# Nanobody design against a DUF3310 domain-containing protein

The starting design was a nanobody (VHH) modelled against a mostly helical site on a DUF3310 domain-containing protein. All structures and binding effects here came from computation, not measurement.

Target sequence: MSVDLVNNPPHYSAFGFESLELLEKVFNLMPEKNMIFYIGNALKYSIRSKFKGNEIQDLKKIEFYIKRCSKLISEDFKIFESKEIMCYLTKISEKDFKLFLLINDIIHFALNPSQRNYNAVENHIKKYIRERI

Starting binder: QVQLVESGGGLVQPRGSLRLSCAASGFTSSIYAMSWYRQAPGKEREMVSTITLDSGYTNYSDSVKGRFTISRDNAKNTVYLHMNSLKPEDTAVYYCNAHSLAFKPWGQGTQVTVSS

The two are predicted to dock like this:
Amino acid sequence: MSVDLVNNPPHYSAFGFESLELLEKVFNLMPEKNMIFYIGNALKYSIRSKFKGNEIQDLKKIEFYIKRCSKLISEDFKIFESKEIMCYLTKISEKDFKLFLLINDIIHFALNPSQRNYNAVENHIKKYIRERI
Amino acid sequence: QVQLVESGGGLVQPRGSLRLSCAASGFTSSIYAMSWYRQAPGKEREMVSTITLDSGYTNYSDSVKGRFTISRDNAKNTVYLHMNSLKPEDTAVYYCNAHSLAFKPWGQGTQVTVSS
Repeated sequence: MSVDLVNNPPHYSAFGFESLELLEKVFNLMPEKNMIFYIGNALKYSIRSKFKGNEIQDLKKIEFYIKRCSKLISEDFKIFESKEIMCYLTKISEKDFKLFLLINDIIHFALNPSQRNYNAVENHIKKYIRERI
Repeated sequence: QVQLVESGGGLVQPRGSLRLSCAASGFTSSIYAMSWYRQAPGKEREMVSTITLDSGYTNYSDSVKGRFTISRDNAKNTVYLHMNSLKPEDTAVYYCNAHSLAFKPWGQGTQVTVSS
């Protein structure tokens, strides 16, 4: 607390939290543990993509890792509640609303890895990239 | 199992005003944001506005900024879209959508028609 002055988010904590905190909460709830590496990288590049220099390249990495989940899809139906994840998503929305919508779809797919949710997140990533070219 | 019911649509004259409501029921504790979308005939559904339920942060599409206001009543699990200075181009079916970890439900829509 004494070191982290609130008005300046660093590269990996631009949203007021360390990205690993969010990732660990998501991983704990994921029904398909064999997706963790792919979802983890997709979320990492999503959070990092806010910083210029390699945004399109980072966005294409998100698409790459999400596509690796295509053979791991399941039709699990689960009800999840996590105030912690919702709090992190709210913090992201306060800084970059369109990025929040993308990360929300990634997390929703990670927790509910159906074909419908896979299609939704992949289409969203393509649209998100298209809007930034 | 989250259900959304939109209401408040109707026929209105240009420059008129209308208030839409979206009431949520079911596992509403899982909802952290709610959005309004609209779809005009022959067009893709587009985002109009979103509000985060905890912080109350709002976002608007460029086409409605300054004319529409989204608000919430968390005690009633309801969000509102206050539409002012309505134009014929605002004619569409307006849909409510909720963002939650488990569900992304849609309402059935409410028609808004702005006469020309």

Numbering runs sequentially along each chain. The binder's CDR1 lay against target I79, E81, M86, L89 and F100, and CDR2 against target E94 and F97. CDR3 reached from the target's F77–S82 loop to the helix carrying N104 and H108.

Candidate 1. In CDR3, S to L at position 100 was paired with L to G at 101. The serine had grazed target N104 and H108, while the leucine packed against target S82, I85, M86 and L111. Next to the parent sequence, here the starting design, this variant was predicted to bind far worse. No reliable pose emerged. Glycine probably left a hydrophobic pocket empty, though leucine at 100 may also have crowded the interface.

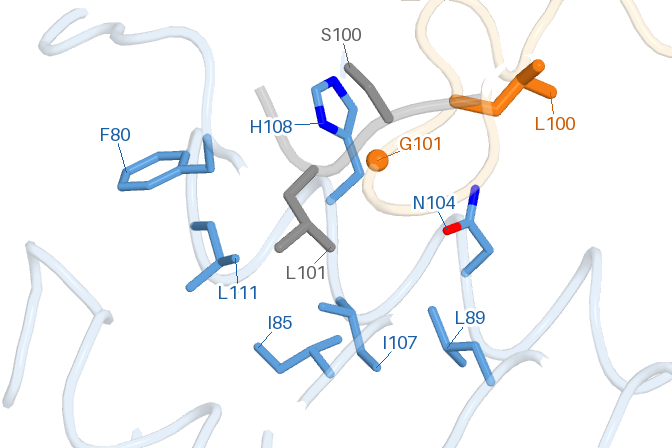
Swaps at 100 and 101 near target I85, H108 and L111, with old side chains gray, new ones orange and target residues blue. Only one of the repeated predictions is pictured each time, with dashes for its possible hydrogen bonds; the text follows the consensus of the predictions, so the two can differ.

Candidate 2. CDR2 took T to L at position 52, Y to L at 57 and N to F at 59. The threonine had brushed target T90 and S93, the tyrosine lay on target E94, and the asparagine on target F97. Predicted binding came out about equal to that of the parent, which was retained. The new residues touched much the same surface, so the added hydrophobicity apparently gained little.

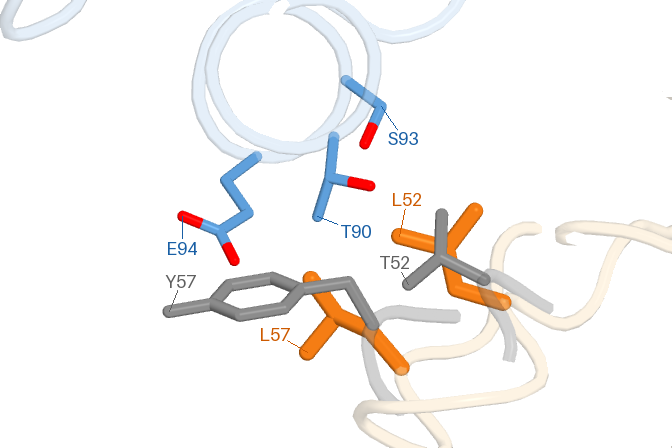
Leucines at 52 and 57 beside target T90, S93 and E94.

Candidate 3. The only swap was Y to R at position 57, where the ring had rested on target E94. This form was predicted to grip the target far less tightly, and its placement was uncertain. Arginine can pair with glutamate, but that possibility did not appear to make up for losing the ring.

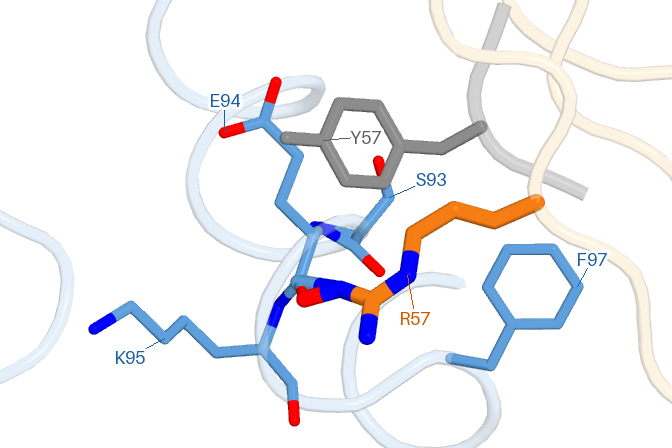
Arginine at 57 with target S93, E94, K95 and F97.

Candidate 4. This combined Y to F at position 32, H to Y at 99 and A to S at 102. Binder Y32 had packed against target M86, L89 and F100, and both it and H99 hydrogen-bonded to target N104. Binder A102 touched target I79. Modelled binding rose, and this became the parent sequence. F32 kept the packing, Y99 met the target's L101, and S102 added a hydrogen bond to the backbone of target F80. These gains seemingly outweighed losing both bonds to N104, though no swap could be credited individually.

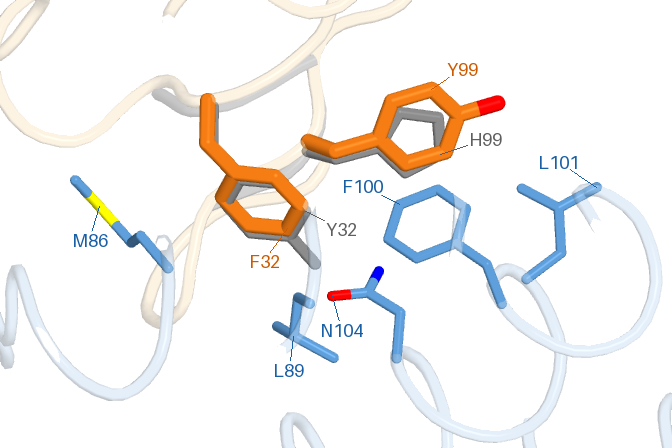
Swaps at 32 and 99 among target M86, L89, F100, L101 and N104.

Candidate 5. The swap was T to F at position 52, which had been in contact with target T90. Next to the parent, the variant was predicted to bind far better, and it was carried forward. The ring spanned target T90, S93 and F100, probably covering a hydrophobic patch too distant for threonine. Binder S102 also gained a hydrogen bond to the backbone of target K78, while binder S55 lost one to target E94.

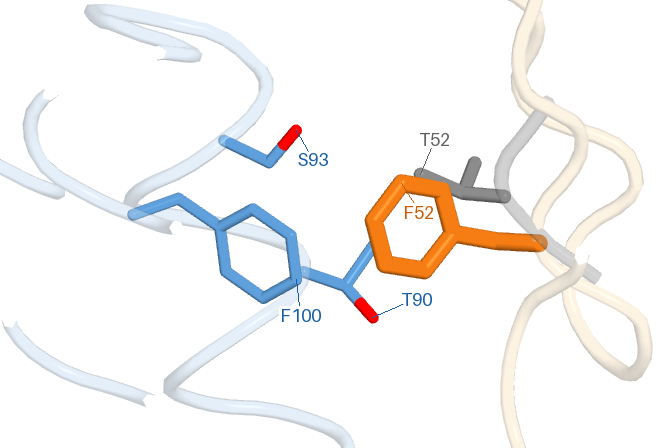
Phenylalanine at 52 with target T90, S93 and F100.

Candidate 6. S to F at position 30, which had skimmed target E81, came with Y to L at 57, over target E94. Computed binding came out far weaker than the parent's. F30 lay on target I79 and E81, L57 stayed on E94, and binder S29 lost its hydrogen bond to E81. Since leucine at 57 had been tolerated in candidate 2, bulk at 30 was the likelier cause.

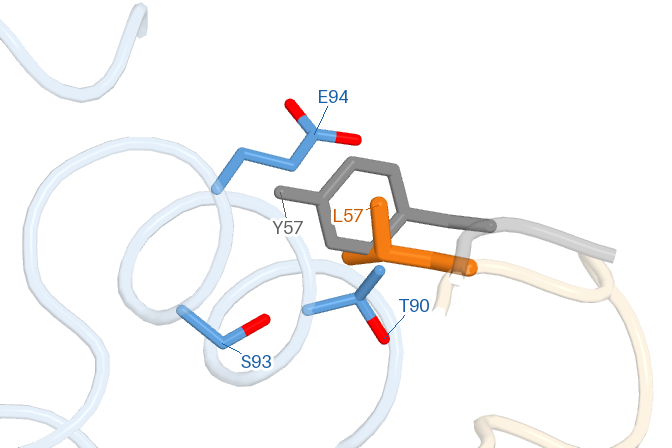
Leucine at 57 near target T90, S93 and E94.

Candidate 7. The swaps were Y to K at position 57, Y to E at 99 and F to L at 103. The old rings had covered target E94, target F100 and L101, and target F77 and I79, respectively. This form gripped far less tightly in the model. K57 made a salt bridge with target E94 and E99 a hydrogen bond to target N104, while L103 kept only target F77. The new polar contacts apparently could not replace the packing of three aromatic rings.

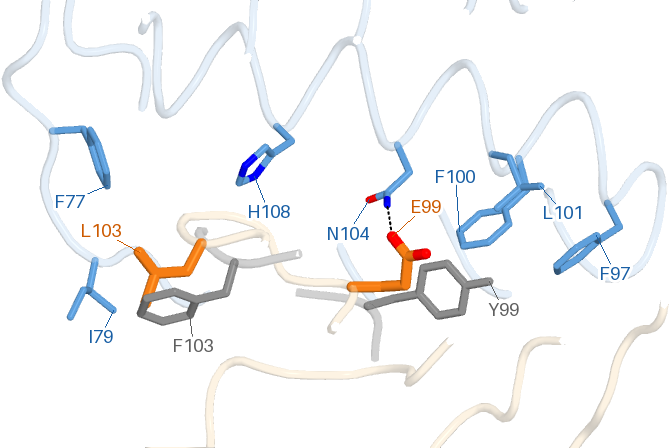
Swaps at 99 and 103 with target F77, I79, F100, L101 and N104.

Candidate 8. Y to N at position 57 and F to S at 103 replaced the rings on target E94 and on target F77 and I79. Predicted binding dropped sharply. N57 hydrogen-bonded to E94, but S103 merely brushed target H108. Uncovering the loop's hydrophobic residues was a plausible cost, though the two swaps were not separated.

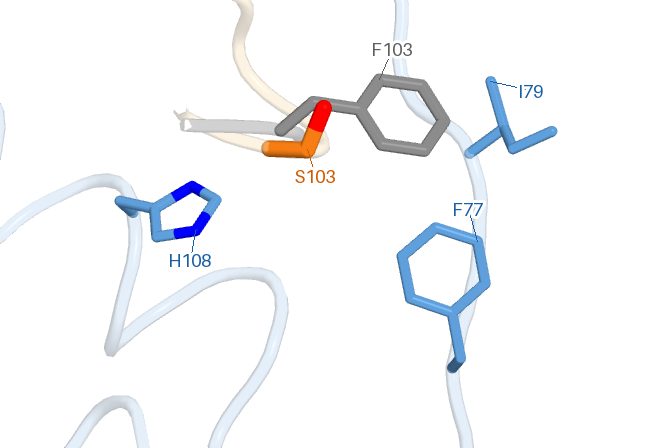
Serine at 103 with target F77, I79 and H108.

Candidate 9. S to T at position 102 accompanied F to I at 103. Both old residues had packed against target F77 and I79, and the serine also hydrogen-bonded to the backbone of target K78 and F80. Against the parent, the variant was predicted to bind far worse. T102 touched target I79 and F80 without either bond, and I103 left the loop. These beta-branched side chains may have fitted the space poorly.

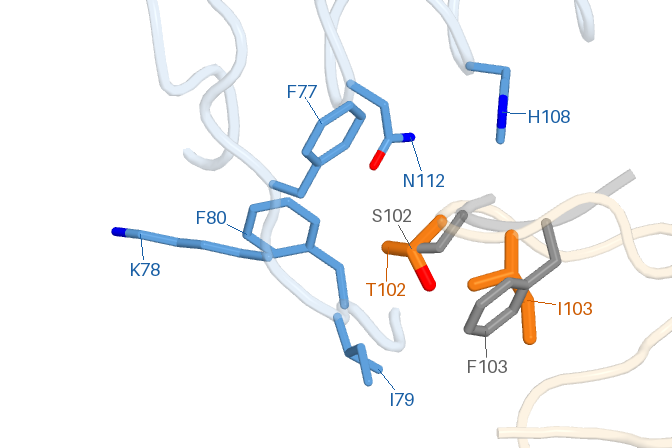
Swaps at 102 and 103 beside target F77 to F80 and H108.

Candidate 10. The single swap was T to L at position 50, a CDR2 residue resting on target F97. Modelled binding came out far weaker than the parent's. Leucine still touched F97, and the contacts did not explain the decline.

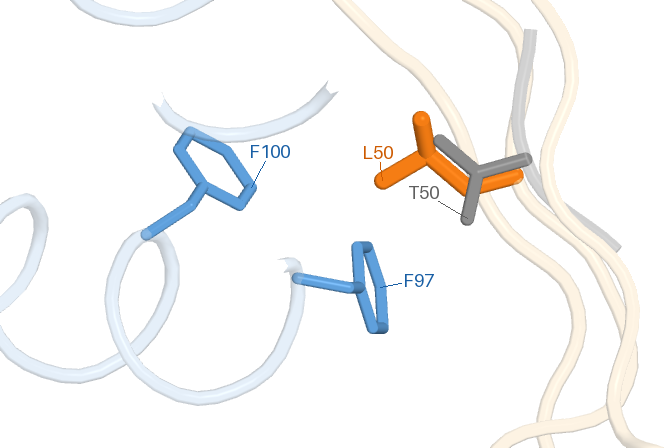
Leucine at 50 with target F97 and F100.

Candidate 11. F to N at position 52 came with S to Q at 102. The ring had covered target T90, S93 and F100, and the serine had bonded to the target loop's backbone. This form was expected to grip far less tightly and had no dependable pose. Asparagine probably covered the patch poorly, and glutamine may have been too long to reproduce serine's bonds.

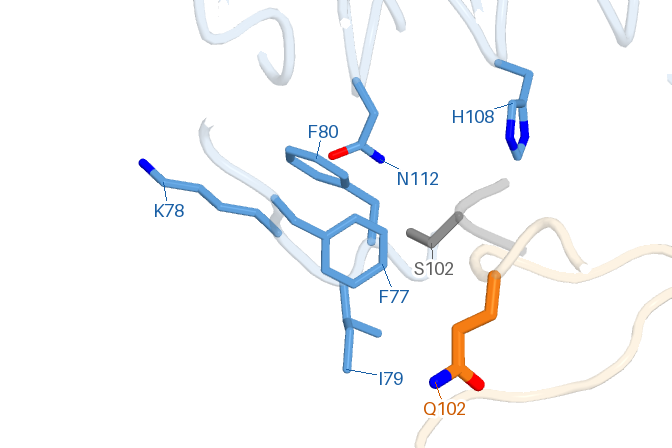
Glutamine at 102, overlaid on the parent's pose, near target F77 to F80.

Candidate 12. S to N at position 30, at the edge of target E81, joined L to F at 101, which sat against target F80, E81, I85 and L111. Binding fell steeply, per the model. N30 packed on E81, and F101 reached target M86 and L89, but binder S102 lost its bond to target K78 and its contact with target F77. The larger ring may have displaced its neighbour, although N30 could also have contributed.

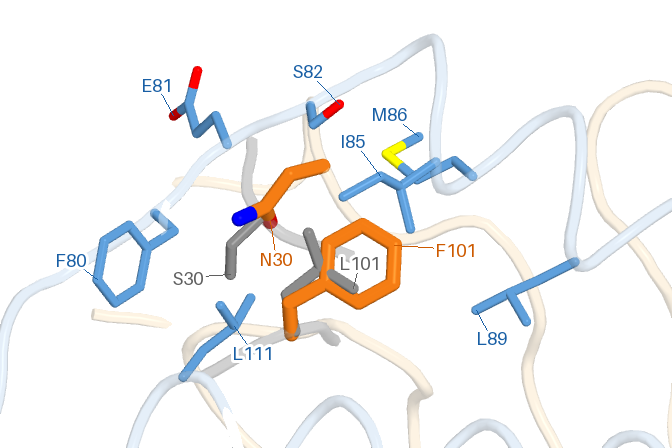
Swaps at 30 and 101 with target E81, I85, M86, L89 and L111.

Candidate 13. The swaps were S to T at position 100 and K to S at 104. The serine had grazed target N104 and H108, while the lysine lay on H108 and formed a salt bridge with target D105. Next to the parent, the variant was predicted to bind better, and it became the new parent sequence. The salt bridge disappeared, but T100 made a backbone hydrogen bond to target H108. Binder S30 took over from S29 in bonding to target E81 and also touched target M86, suggesting that the pair let the binder settle differently.

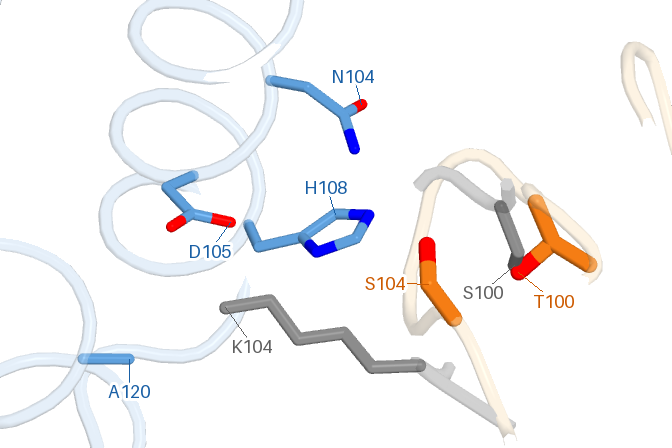
Swaps at 100 and 104 near target N104, D105 and H108.

Candidate 14. This combined F to Y at position 52, S to R at 102 and S to G at 104. These residues had respectively covered target T90, S93 and F100, bonded to target K78 and F80, and brushed target N104 and H108. Predicted binding came out far weaker than the parent's, with no trustworthy pose. Arginine in serine's small space was a plausible cause, but the other swaps could not be excluded.

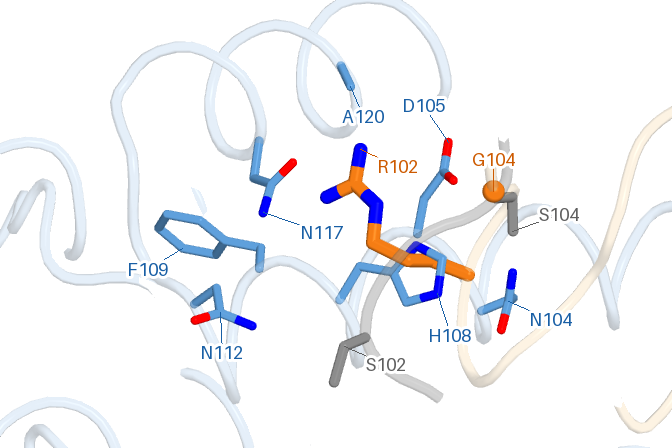
Swaps at 102 and 104, overlaid on the parent's pose, near target D105, H108 and N112.

Candidate 15. F to M at position 52, over target T90, S93 and F100, was paired with N to M at 59, which had only skimmed target F97. This form was predicted to grip about as tightly, and the parent was kept. M52 held T90 and S93 but lost F100, while M59 packed against F97. The gain may have offset the loss.

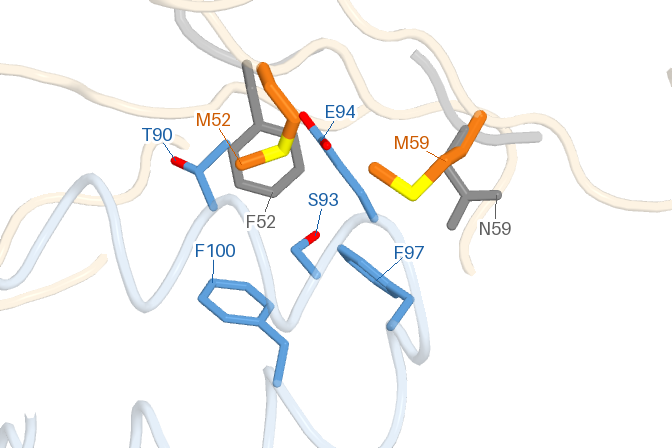
Methionines at 52 and 59 with target T90, S93, F97 and F100.

Candidate 16. CDR1 took S to K at position 29 and S to M at 35. The first serine had lightly touched target I79 and E81, and the second target F97. Computed binding dropped greatly, and no pose could be assigned with confidence. One or both sites may have lacked room for a long side chain.

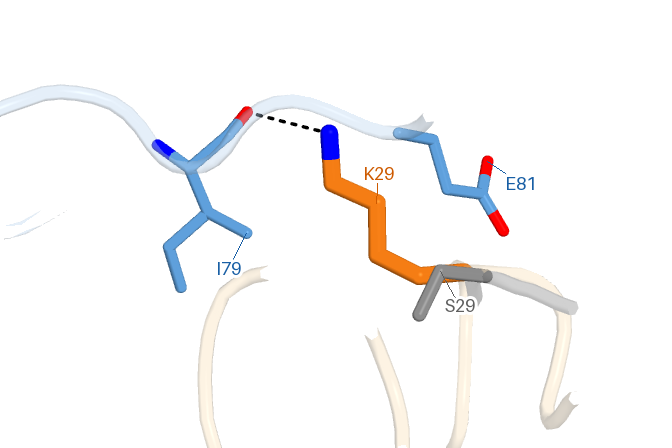
Lysine at 29 near target I79 and E81.

Candidate 17. The swaps were F to T at position 32, Y to H at 57 and S to M at 102. The old residues had engaged target M86, L89 and F100, target E94, and the backbone of target K78 and F80, respectively. Next to the parent, the variant was predicted to bind far worse. H57 stayed on E94, but T32 kept only M86. M102 lost the loop hydrogen bonds, and binder S30 lost its bonds to target E81. Thinner packing and the missing bonds probably both mattered.

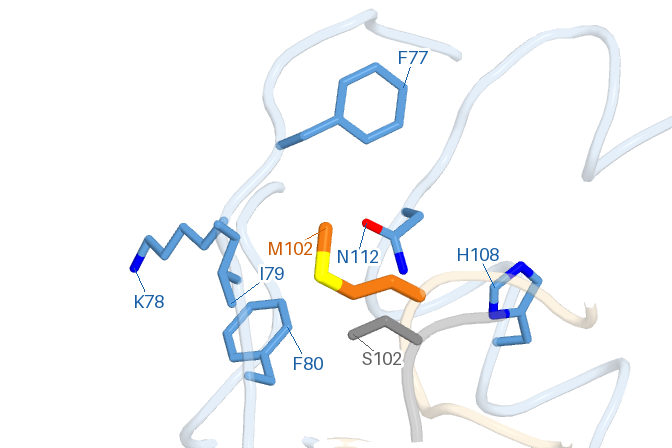
Methionine at 102 with target F77 to F80, H108 and N112.

The best design overall was candidate 13, carrying the swaps of candidates 4 and 5 along with its own. It had a confidently modelled interface and was predicted to bind far better than the start.

Final binder: QVQLVESGGGLVQPRGSLRLSCAASGFTSSIFAMSWYRQAPGKEREMVSTIFLDSGYTNYSDSVKGRFTISRDNAKNTVYLHMNSLKPEDTAVYYCNAYTLSFSPWGQGTQVTVSS

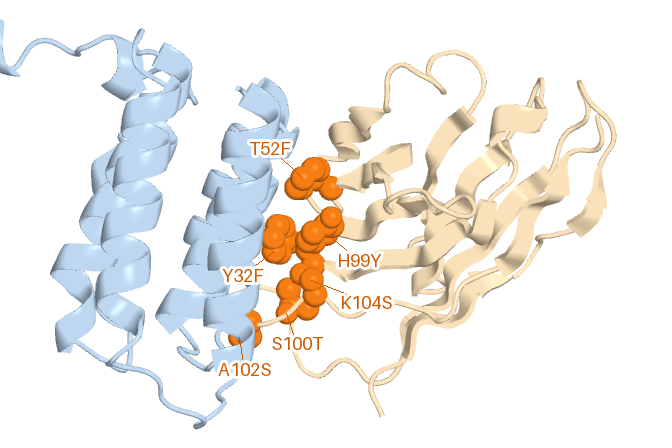
The final complex, with the target pale blue, the binder pale orange and side chains that differ from the start as orange spheres.

The predictions favored hydrophobic coverage of the target's helices: binder F32 on M86, L89 and F100, binder Y99 on F100 and L101, and binder L101 on I85 and L111. The clearest single gain was phenylalanine at 52, over target T90, S93 and F100. Binder T50 on target F97 and Y57 on target E94 were favored over leucine and arginine, respectively.

Along the target's loop, the predictions favored small hydrogen-bonding residues, with binder S30 at E81 and binder S102 at the K78 and F80 backbone, beside binder F103 on I79. Threonine at 100 and serine at 104 were favored as a pair near target H108, without a salt bridge to D105. Changes to avoid, mostly inferred from combined swaps, were enlarging 29, 30, 35 or 102, resizing 101, removing the rings at 32 or 103, and trading aromatic packing for charge.